The target was a phospholipid/glycerol acyltransferase from Aminomonas paucivorans, or possibly one domain of that protein. Its binding site was largely hydrophobic, formed by helical stretches from its N-terminal and central regions together with nearby loops. The binder was a helical minibinder of 69 residues. All structures and binding outcomes described here were computed rather than measured.

Target sequence: MPPMGTSQNPFLYTLVRGSCRLGFQTLFRLRIHGLDQIPQDDPVLVASNHMSHLDPPLIGSAFPRPLHYLAKEELFCKPVLGRLIAALGARPVSREDSQKAGTVLKLLLRFLEEGKSLLLFPEGTRSPDGTLQPLEGGISFLSVKARVPVVPAWITGTYEAFPRGASFPRFVPLEVRFGAPLRPEAFLEAGLSEREARAALLQELASSLRTLASLPRP

Starting binder sequence: MTLEEFKKLFNKMSKEEKKRLFPRFFGIVFEIDPDLPGVKELADRLFDENPPVGEMFVFTMYALIFGDQ

Backbone model:
């Protein structure tokens, strides 16, 4: 029996992702930049800012391959919505496990070992005002431990489109920008310890995200 | 009804018949009131401005609600 929240039907997965992509393109006039920055092989860690419930499906539809993220397991109990988010790459995590950082990191390392590319929001929560918040270190730990590149991503517009508390989205322009991958090997080959590499990588990630955030908007 | 049977029926439906399914299916998938003004506005926008995308949404939502095929 497949894990809860995982679609076995490739047709349904392709149909849902394709519809989601077209919906963002037509309704939100989605523009995607930096696809050529994305490493060709899985796994990768995509690190994105976070402003809205729209962010995971938006990035997942913009990324050229399956992209996975953790979601509360109770969402998978909803019969149709659970199938929708599973088709979009969501993986369930129990309420108990989600509160223990070590347990979450161990689960994510297992997914990386399985070759799954992951979407993470290193701010830890949705931004309250649409600005980049301080980054948590979990993503740099995963990157260095698993030797997986981090692809920075910046989302524009979802704070205005579907802010916390809204009942229905506003169809404003959205944009996703992917940046150059940060490779843990580059820091380790420079002579840094793993602890130093994690800190340097996280600092460089924050810098990359701020750079992507400052690019002109159409 | 199987997904293949629905596809055949769907291809025979008019644009207006397909559009009428949109709010009902949308409400089921997202667990919201299908009579919300935003749902009607979305259906109008899709089917007036880009009918093939609107039709694809209806078909996709049917597959999510009724089919794993």
């Amino acid at each position: 029996m497949p894990p809860m929240g995982t679609s076995q039907n490739p047709f349904l997965y392709t149909l849902v992702r394709g519809s989601c992509r077209l919906g963002f393109q037509t309704l939100f006039r989605l523009r995607i930049h930096g696809l050529d920055q994305i490493p060709q092989d899985d796994p990768v860690l995509v690190a994105s800012n976070h402003m809205s419930h729209l962010d995971p499906p938006l990035i997942g539809s913009a990324f050229p391959r399956p992209l996975h993220y953790l979601a509360k397991e109770e969402l998978f109990c909803k019969p149709v919505l659970g199938r929708l988010i599973a088709a979009l790459g969501a993986r369930p995590v129990s309420r108990e496990d989600s509160q223990k950082a070590g347990t979450v990191l161990k689960l994510l390392l297992r997914f990386l070992e399985e070759g799954k590319s992951l979407l993470l929001f290193p701010e830890g929560t949705r931004s309250p005002d649409g600005t980049l918040q301080p980054l948590e270190g979990g993503i740099s730990f995963l990157s260095v431990k698993a030797r997986v590149p981090v692809v920075p991503a910046w989302i524009t517009g979802t704070y205005e489109a579907f802010p916390r508390g809204a009942s229905f989205p506003r169809f404003v322009p959205l944009e996703v920008r992917f940046g150059a991958p940060l490779r843990p090997e580059a820091f380790l080959e420079a002579g840094l310890s793993e602890r130093e590499a994690r800190a340097a990588l996280l600092q460089e990630l924050a810098s990359s995200l701020r750079t992507l955030a400052s690019l002109p908007r159409p | 009804m199987t997904l293949e049977e629905f596809k055949k029926l769907f291809n025979k439906m008019s644009k207006e018949e397909k559009k009428r399914l949109f709010p009902r299916f949308f409400g089921i998938v997202f667990e919201i009131d299908p009579d919300l003004p935003g749902v009607k506005e979305l259906a109008d926008r899709l089917f007036d401005e880009n009918p093939p995308v609107g039709e694809m949404f209806v078909f996709t939502m049917y597959a999510l609600i009724f089919g794993d095929q």

At the start, helix 4 of the binder lay against the target helix spanning F11 to L27 and reached across to target V80, R83 and L84. Binder helices 2 and 3 covered target L27, V80, L84, F168 and F171 between them. Each variant was compared with the parent sequence, meaning the best design up to that point.

## Variant 1: position 64

Mutating L to F at position 64 appeared highly unfavorable to predicted binding. In binder helix 4, L64 had nestled among target L12, V16, R83 and L84, with its backbone hydrogen-bonded to R83. With phenylalanine, the binder could not be placed reliably. The rigid ring was probably too bulky for a space that suited leucine, and the parent sequence was kept.

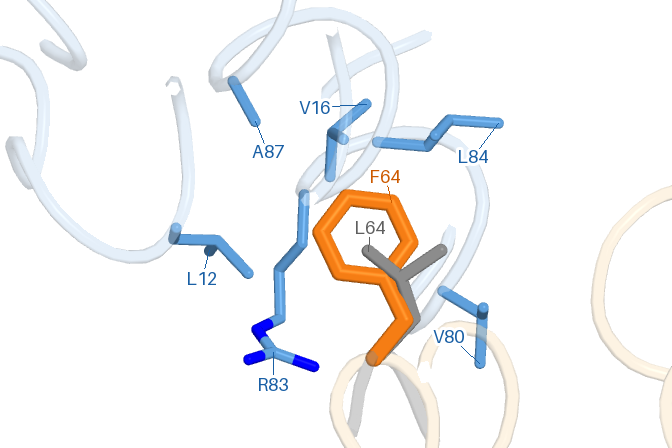
L to F at position 64 beside target L12, V16, R83 and L84, with the old side chain in gray, the new one in orange and target residues in blue. These views use one predicted model apiece and draw its polar contacts as dashes; only those that persist from model to model count as bonds in the text.

## Variant 2: position 23

The model suggested that P to A at position 23 enhanced recognition of the target. Neither residue, in binder helix 2, made a lasting contact. Elsewhere, binder L46 lost touch with target L27, and binder F59 with target L15, so the contacts did not explain the gain. Alanine generally suits a helix better than proline and may have steadied the fold. This variant became the parent sequence.

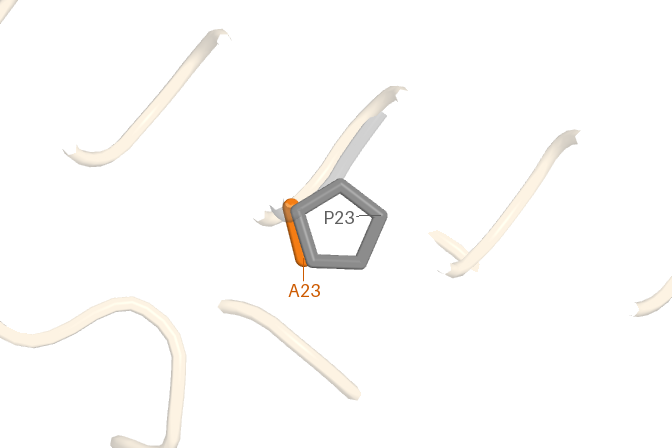
P to A at position 23, with no target residue near enough to be drawn.

## Variant 3: positions 39 and 64

Given V to Y at position 39 and L to W at position 64, the model expected greatly diminished binding. V39, in binder helix 3, had rested on target F168, while L64 had filled the space between the target helices. No dependable binding mode remained, and both mutations were dropped. Their effects could not be separated, although crowding by tryptophan would agree with the phenylalanine result at 64.

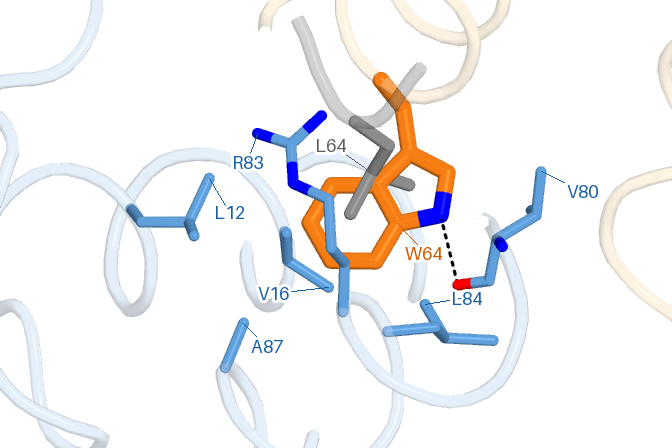
L to W at position 64, shown with target L12, V16, R83 and L84.

## Variant 4: positions 25 and 56

The variant with F to L at position 25 and M to H at position 56 was classified as neutral for predicted affinity. Position 25, in binder helix 2, stayed clear of the target. In helix 4, H56 preserved methionine's contacts with target S19 and L22 and added a hydrogen bond to S19. Binder F57 gained target L22, while binder L64 exchanged target V16 for V80. The extra hydrogen bond came with no net benefit, and neither mutation was retained.

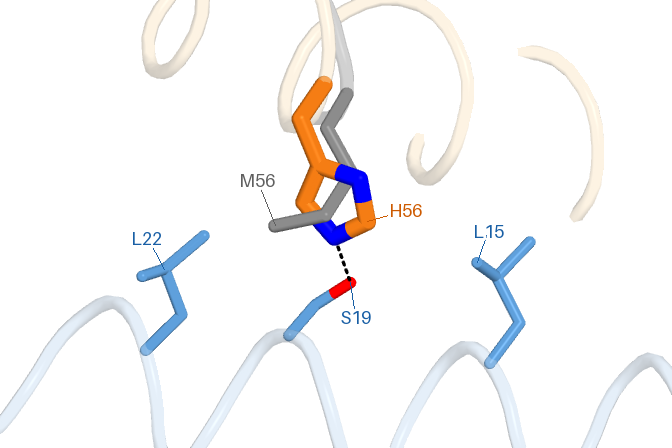
M to H at position 56, shown with target L15, S19 and L22.

## Variant 5: positions 39 and 60

Introducing V to M at position 39 and T to E at position 60 seemed very unfavorable to modelled binding. V39 had touched target F168, and T60, in binder helix 4, had fitted against target L15, V16 and S19 while hydrogen-bonding to S19. The variant had no credible placement and was discarded. Burying a longer, charged side chain at 60 was a plausible cause, but methionine may also have contributed.

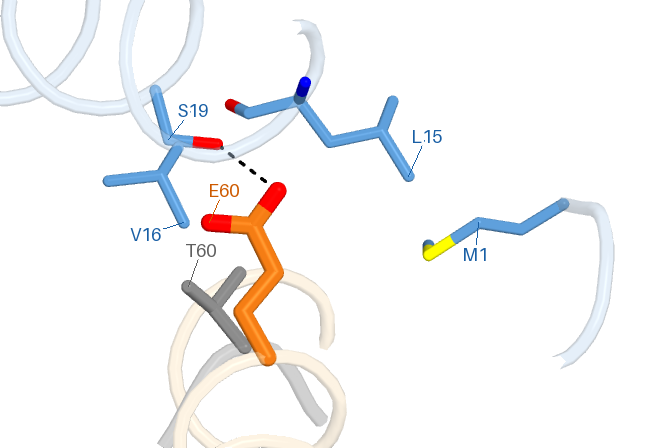
T to E at position 60, shown with target L15, V16 and S19.

## Variant 6: positions 63 and 66

According to the model, A to Y at position 63 with F to H at position 66 left recognition essentially unaffected. Both lay in binder helix 4. A63 had only grazed target L12 and L15, whereas tyrosine lay against both and reached F11. Position 66 made no persistent contact either way. Binder L46 regained target L27, but binder L42 lost target F168. There was evidently room for a ring at 63, yet the pair offered no advantage and was not kept.

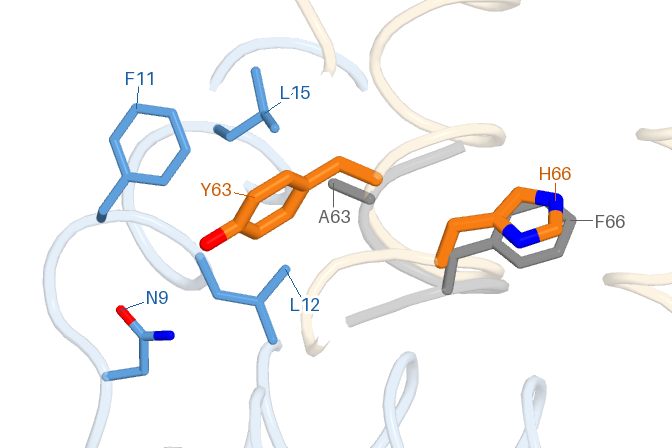
A to Y at position 63 and F to H at position 66, shown with target N9, F11, L12 and L15.

## Variant 7: positions 28 and 40

With I to E at position 28 and K to Q at position 40, binding was expected to be about the same. Both isoleucine and glutamate at 28, in binder helix 2, merely brushed target V80, and position 40 in helix 3 stayed out of contact. Binder R45 settled on target L27, a contact seen at the start but not steady in the parent sequence. Both mutated positions seemed peripheral, and neither change was adopted.

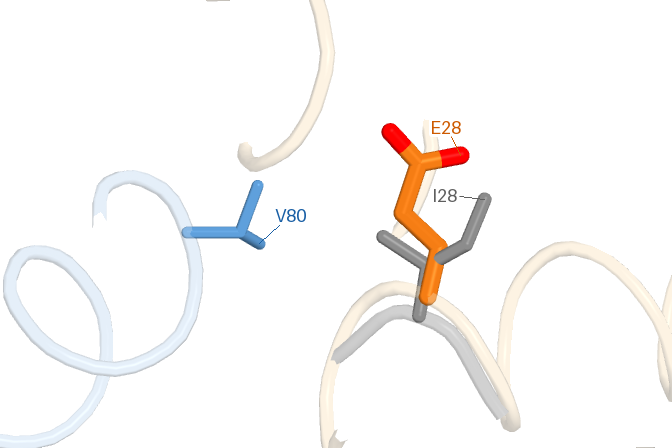
I to E at position 28, shown with target V80.

## Variant 8: position 28

On its own, I to E at position 28 was classed as neutral for computed affinity. The glancing contact with target V80 persisted, and binder R45 again met target L27. Unlike position 60, this position probably left a charged group exposed to water. The parent sequence stood.

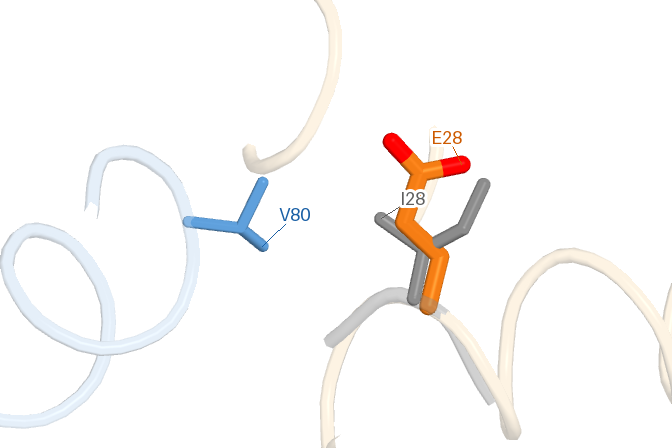
I to E at position 28, next to target V80.

## Variant 9: positions 36 and 56

Together, L to H at position 36 and M to F at position 56 appeared favorable to predicted binding. In a binder loop, H36 reached target F168, which leucine had not steadily touched. F56 kept methionine's contacts with target S19 and L22 and extended to L15 and G18. Because glycine has no side chain, it may have left a shallow hollow for the ring.

Binder F57 also gained target L22, and binder R45 met target L27, although it came close to the similarly charged target R29. Neither mutation could be credited alone, and both entered the parent sequence.

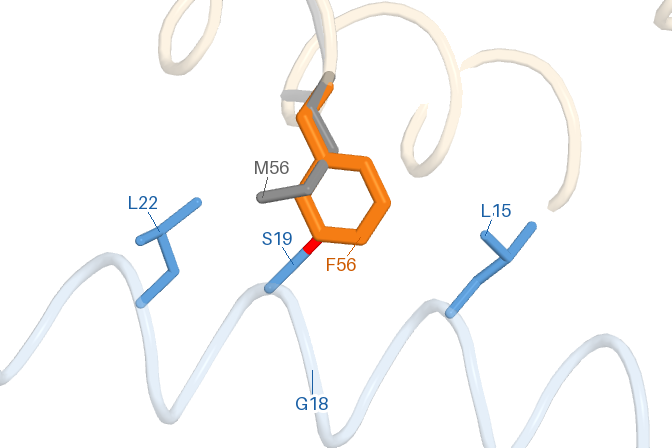
M to F at position 56, shown with target L15, G18, S19 and L22.

## Variant 10: position 28

The model indicated that I to E at position 28 did not affect recognition in the updated parent sequence. As before, either side chain only skimmed target V80, and isoleucine was retained.

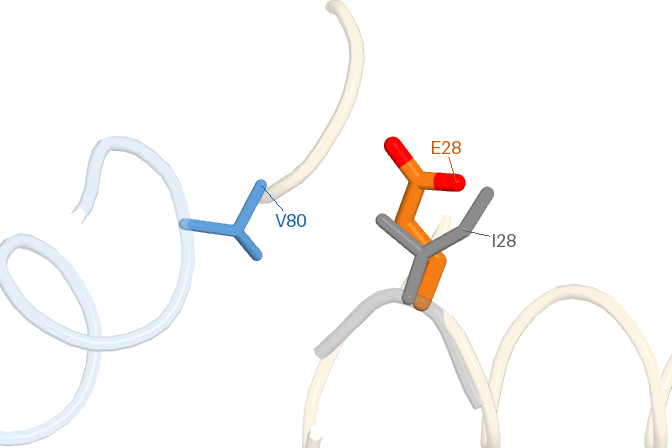
I to E at position 28, with target V80 nearby.

## Variant 11: position 3

Given L to F at position 3, the model expected essentially unaltered binding. L3, in binder helix 1, had leaned on target F11, whereas phenylalanine made no stable contact. That interaction therefore seemed dispensable. The mutation was not carried forward.

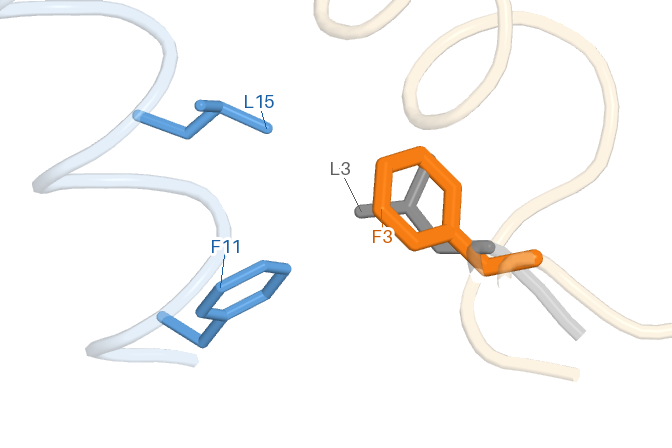
L to F at position 3, shown with target F11 and L15.

## Variant 12: position 35

The mutation D to N at position 35 fell in the neutral class for predicted affinity. This binder loop residue did not engage the target in either form, although neighboring H36 gained a hydrogen bond to target S167. Such an exposed bond may have done little more than replace one with water. The parent sequence was unchanged.

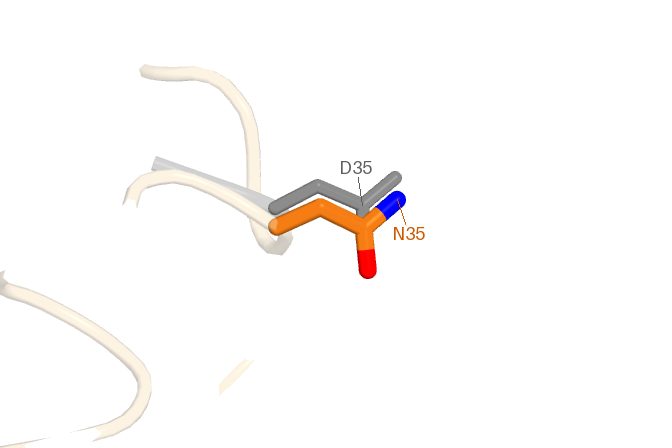
D to N at position 35, with no target residue close enough to appear.

## Variant 13: positions 41 and 57

Combining E to D at position 41 with F to M at position 57 seemed favorable to modelled binding. In binder helix 3, D41 lightly touched target F171, where glutamate had made no steady contact. In helix 4, F57 had pressed against target S19, L22 and G23, but methionine only brushed S19 and G23.

Meanwhile, binder R45 gained target F171 and was no longer close to target R29, and binder L46 recovered target L27. A more flexible residue at 57 may have let helix 3 seat better and eased the charge repulsion, though neither mutation was tested alone. Both joined the parent sequence.

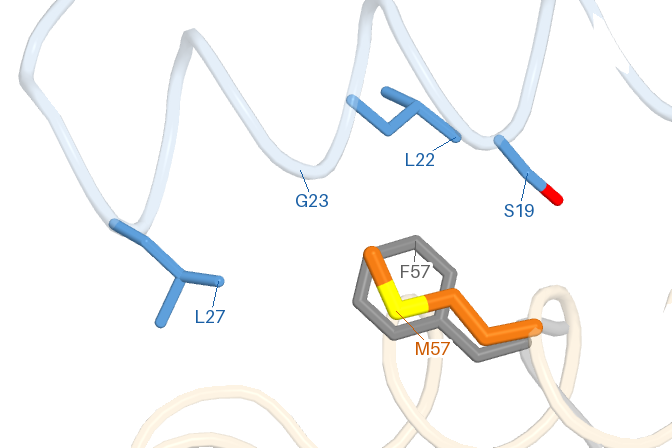
F to M at position 57, shown with target S19, L22, G23 and L27.

## Variant 14: position 56

The model suggested that F to H at position 56 made little difference to recognition. Histidine covered the same target residues, L15, G18, S19 and L22, and hydrogen-bonded to S19. Either flat ring apparently fitted, with the new bond perhaps offsetting the cost of burying polar atoms. Phenylalanine stayed.

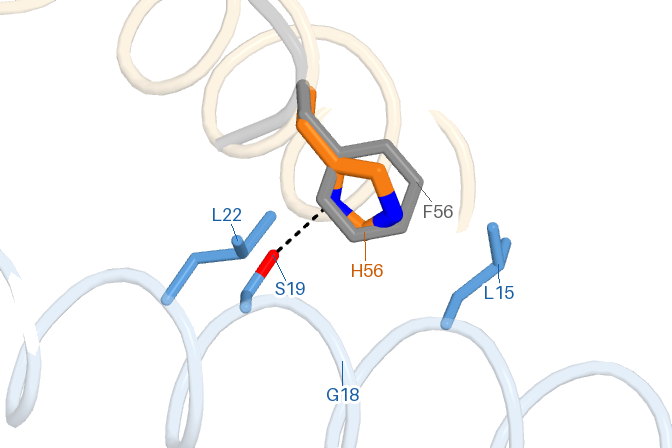
F to H at position 56, shown with target L15, G18, S19 and L22.

## Variant 15: positions 28 and 62

With I to E at position 28 and Y to F at position 62, expected binding was much the same. Position 28 still lay at the fringe of target V80, and position 62, in binder helix 4, had no consistent contact with or without its hydroxyl. Neither mutation was kept.

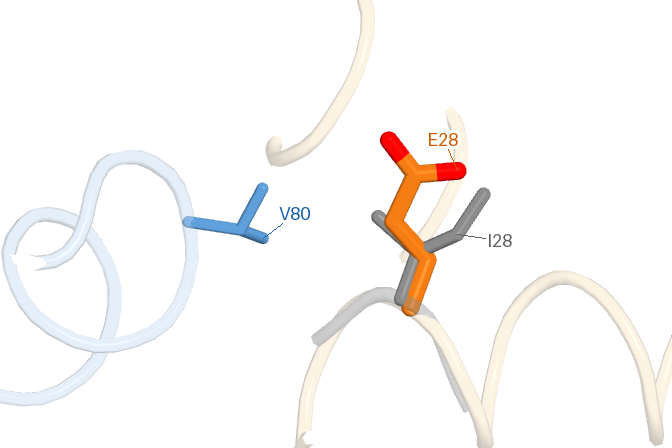
I to E at position 28, drawn with target V80.

## The resulting design

The best design was variant 13, carrying P to A at position 23, L to H at 36, E to D at 41, M to F at 56 and F to M at 57. Its predicted binding was far better than that of the starting binder, and its interface was modelled with confidence.

Final binder sequence: MTLEEFKKLFNKMSKEEKKRLFARFFGIVFEIDPDHPGVKDLADRLFDENPPVGEFMVFTMYALIFGDQ

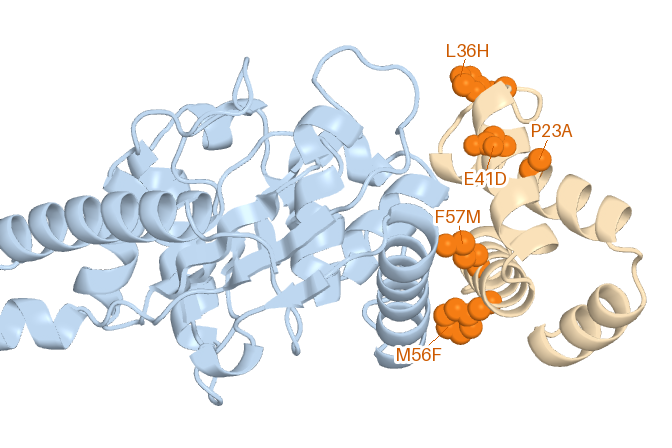
The whole final complex, with the target in pale blue, the binder in pale orange and side chains that differ from the start as orange spheres.

The predictions favored close-fitting side chains along binder helix 4: leucine at 64 between the target helices, a small, uncharged threonine at 60 bonding to target S19 and the L15 backbone, and a flat ring at 56 over target G18. Around this core, binder V29, F30 and I65 covered target V80 and L84, and binder E31 formed a salt bridge with target K78. Binder F26, I32, H36, V39 and L42 surrounded target F168, while L42, R45 and L46 covered target L27 and F171 between them. Most of these supporting positions were never varied, so their roles rested on the structure alone.

The predictions also favored alanine over proline at 23, and methionine at 57 in combination with aspartate at 41. They argued against aromatic bulk at 64 and, less certainly, against charge at 60 or larger residues at 39. Added hydrogen bonds and changes at the rim did not by themselves ensure better predicted binding.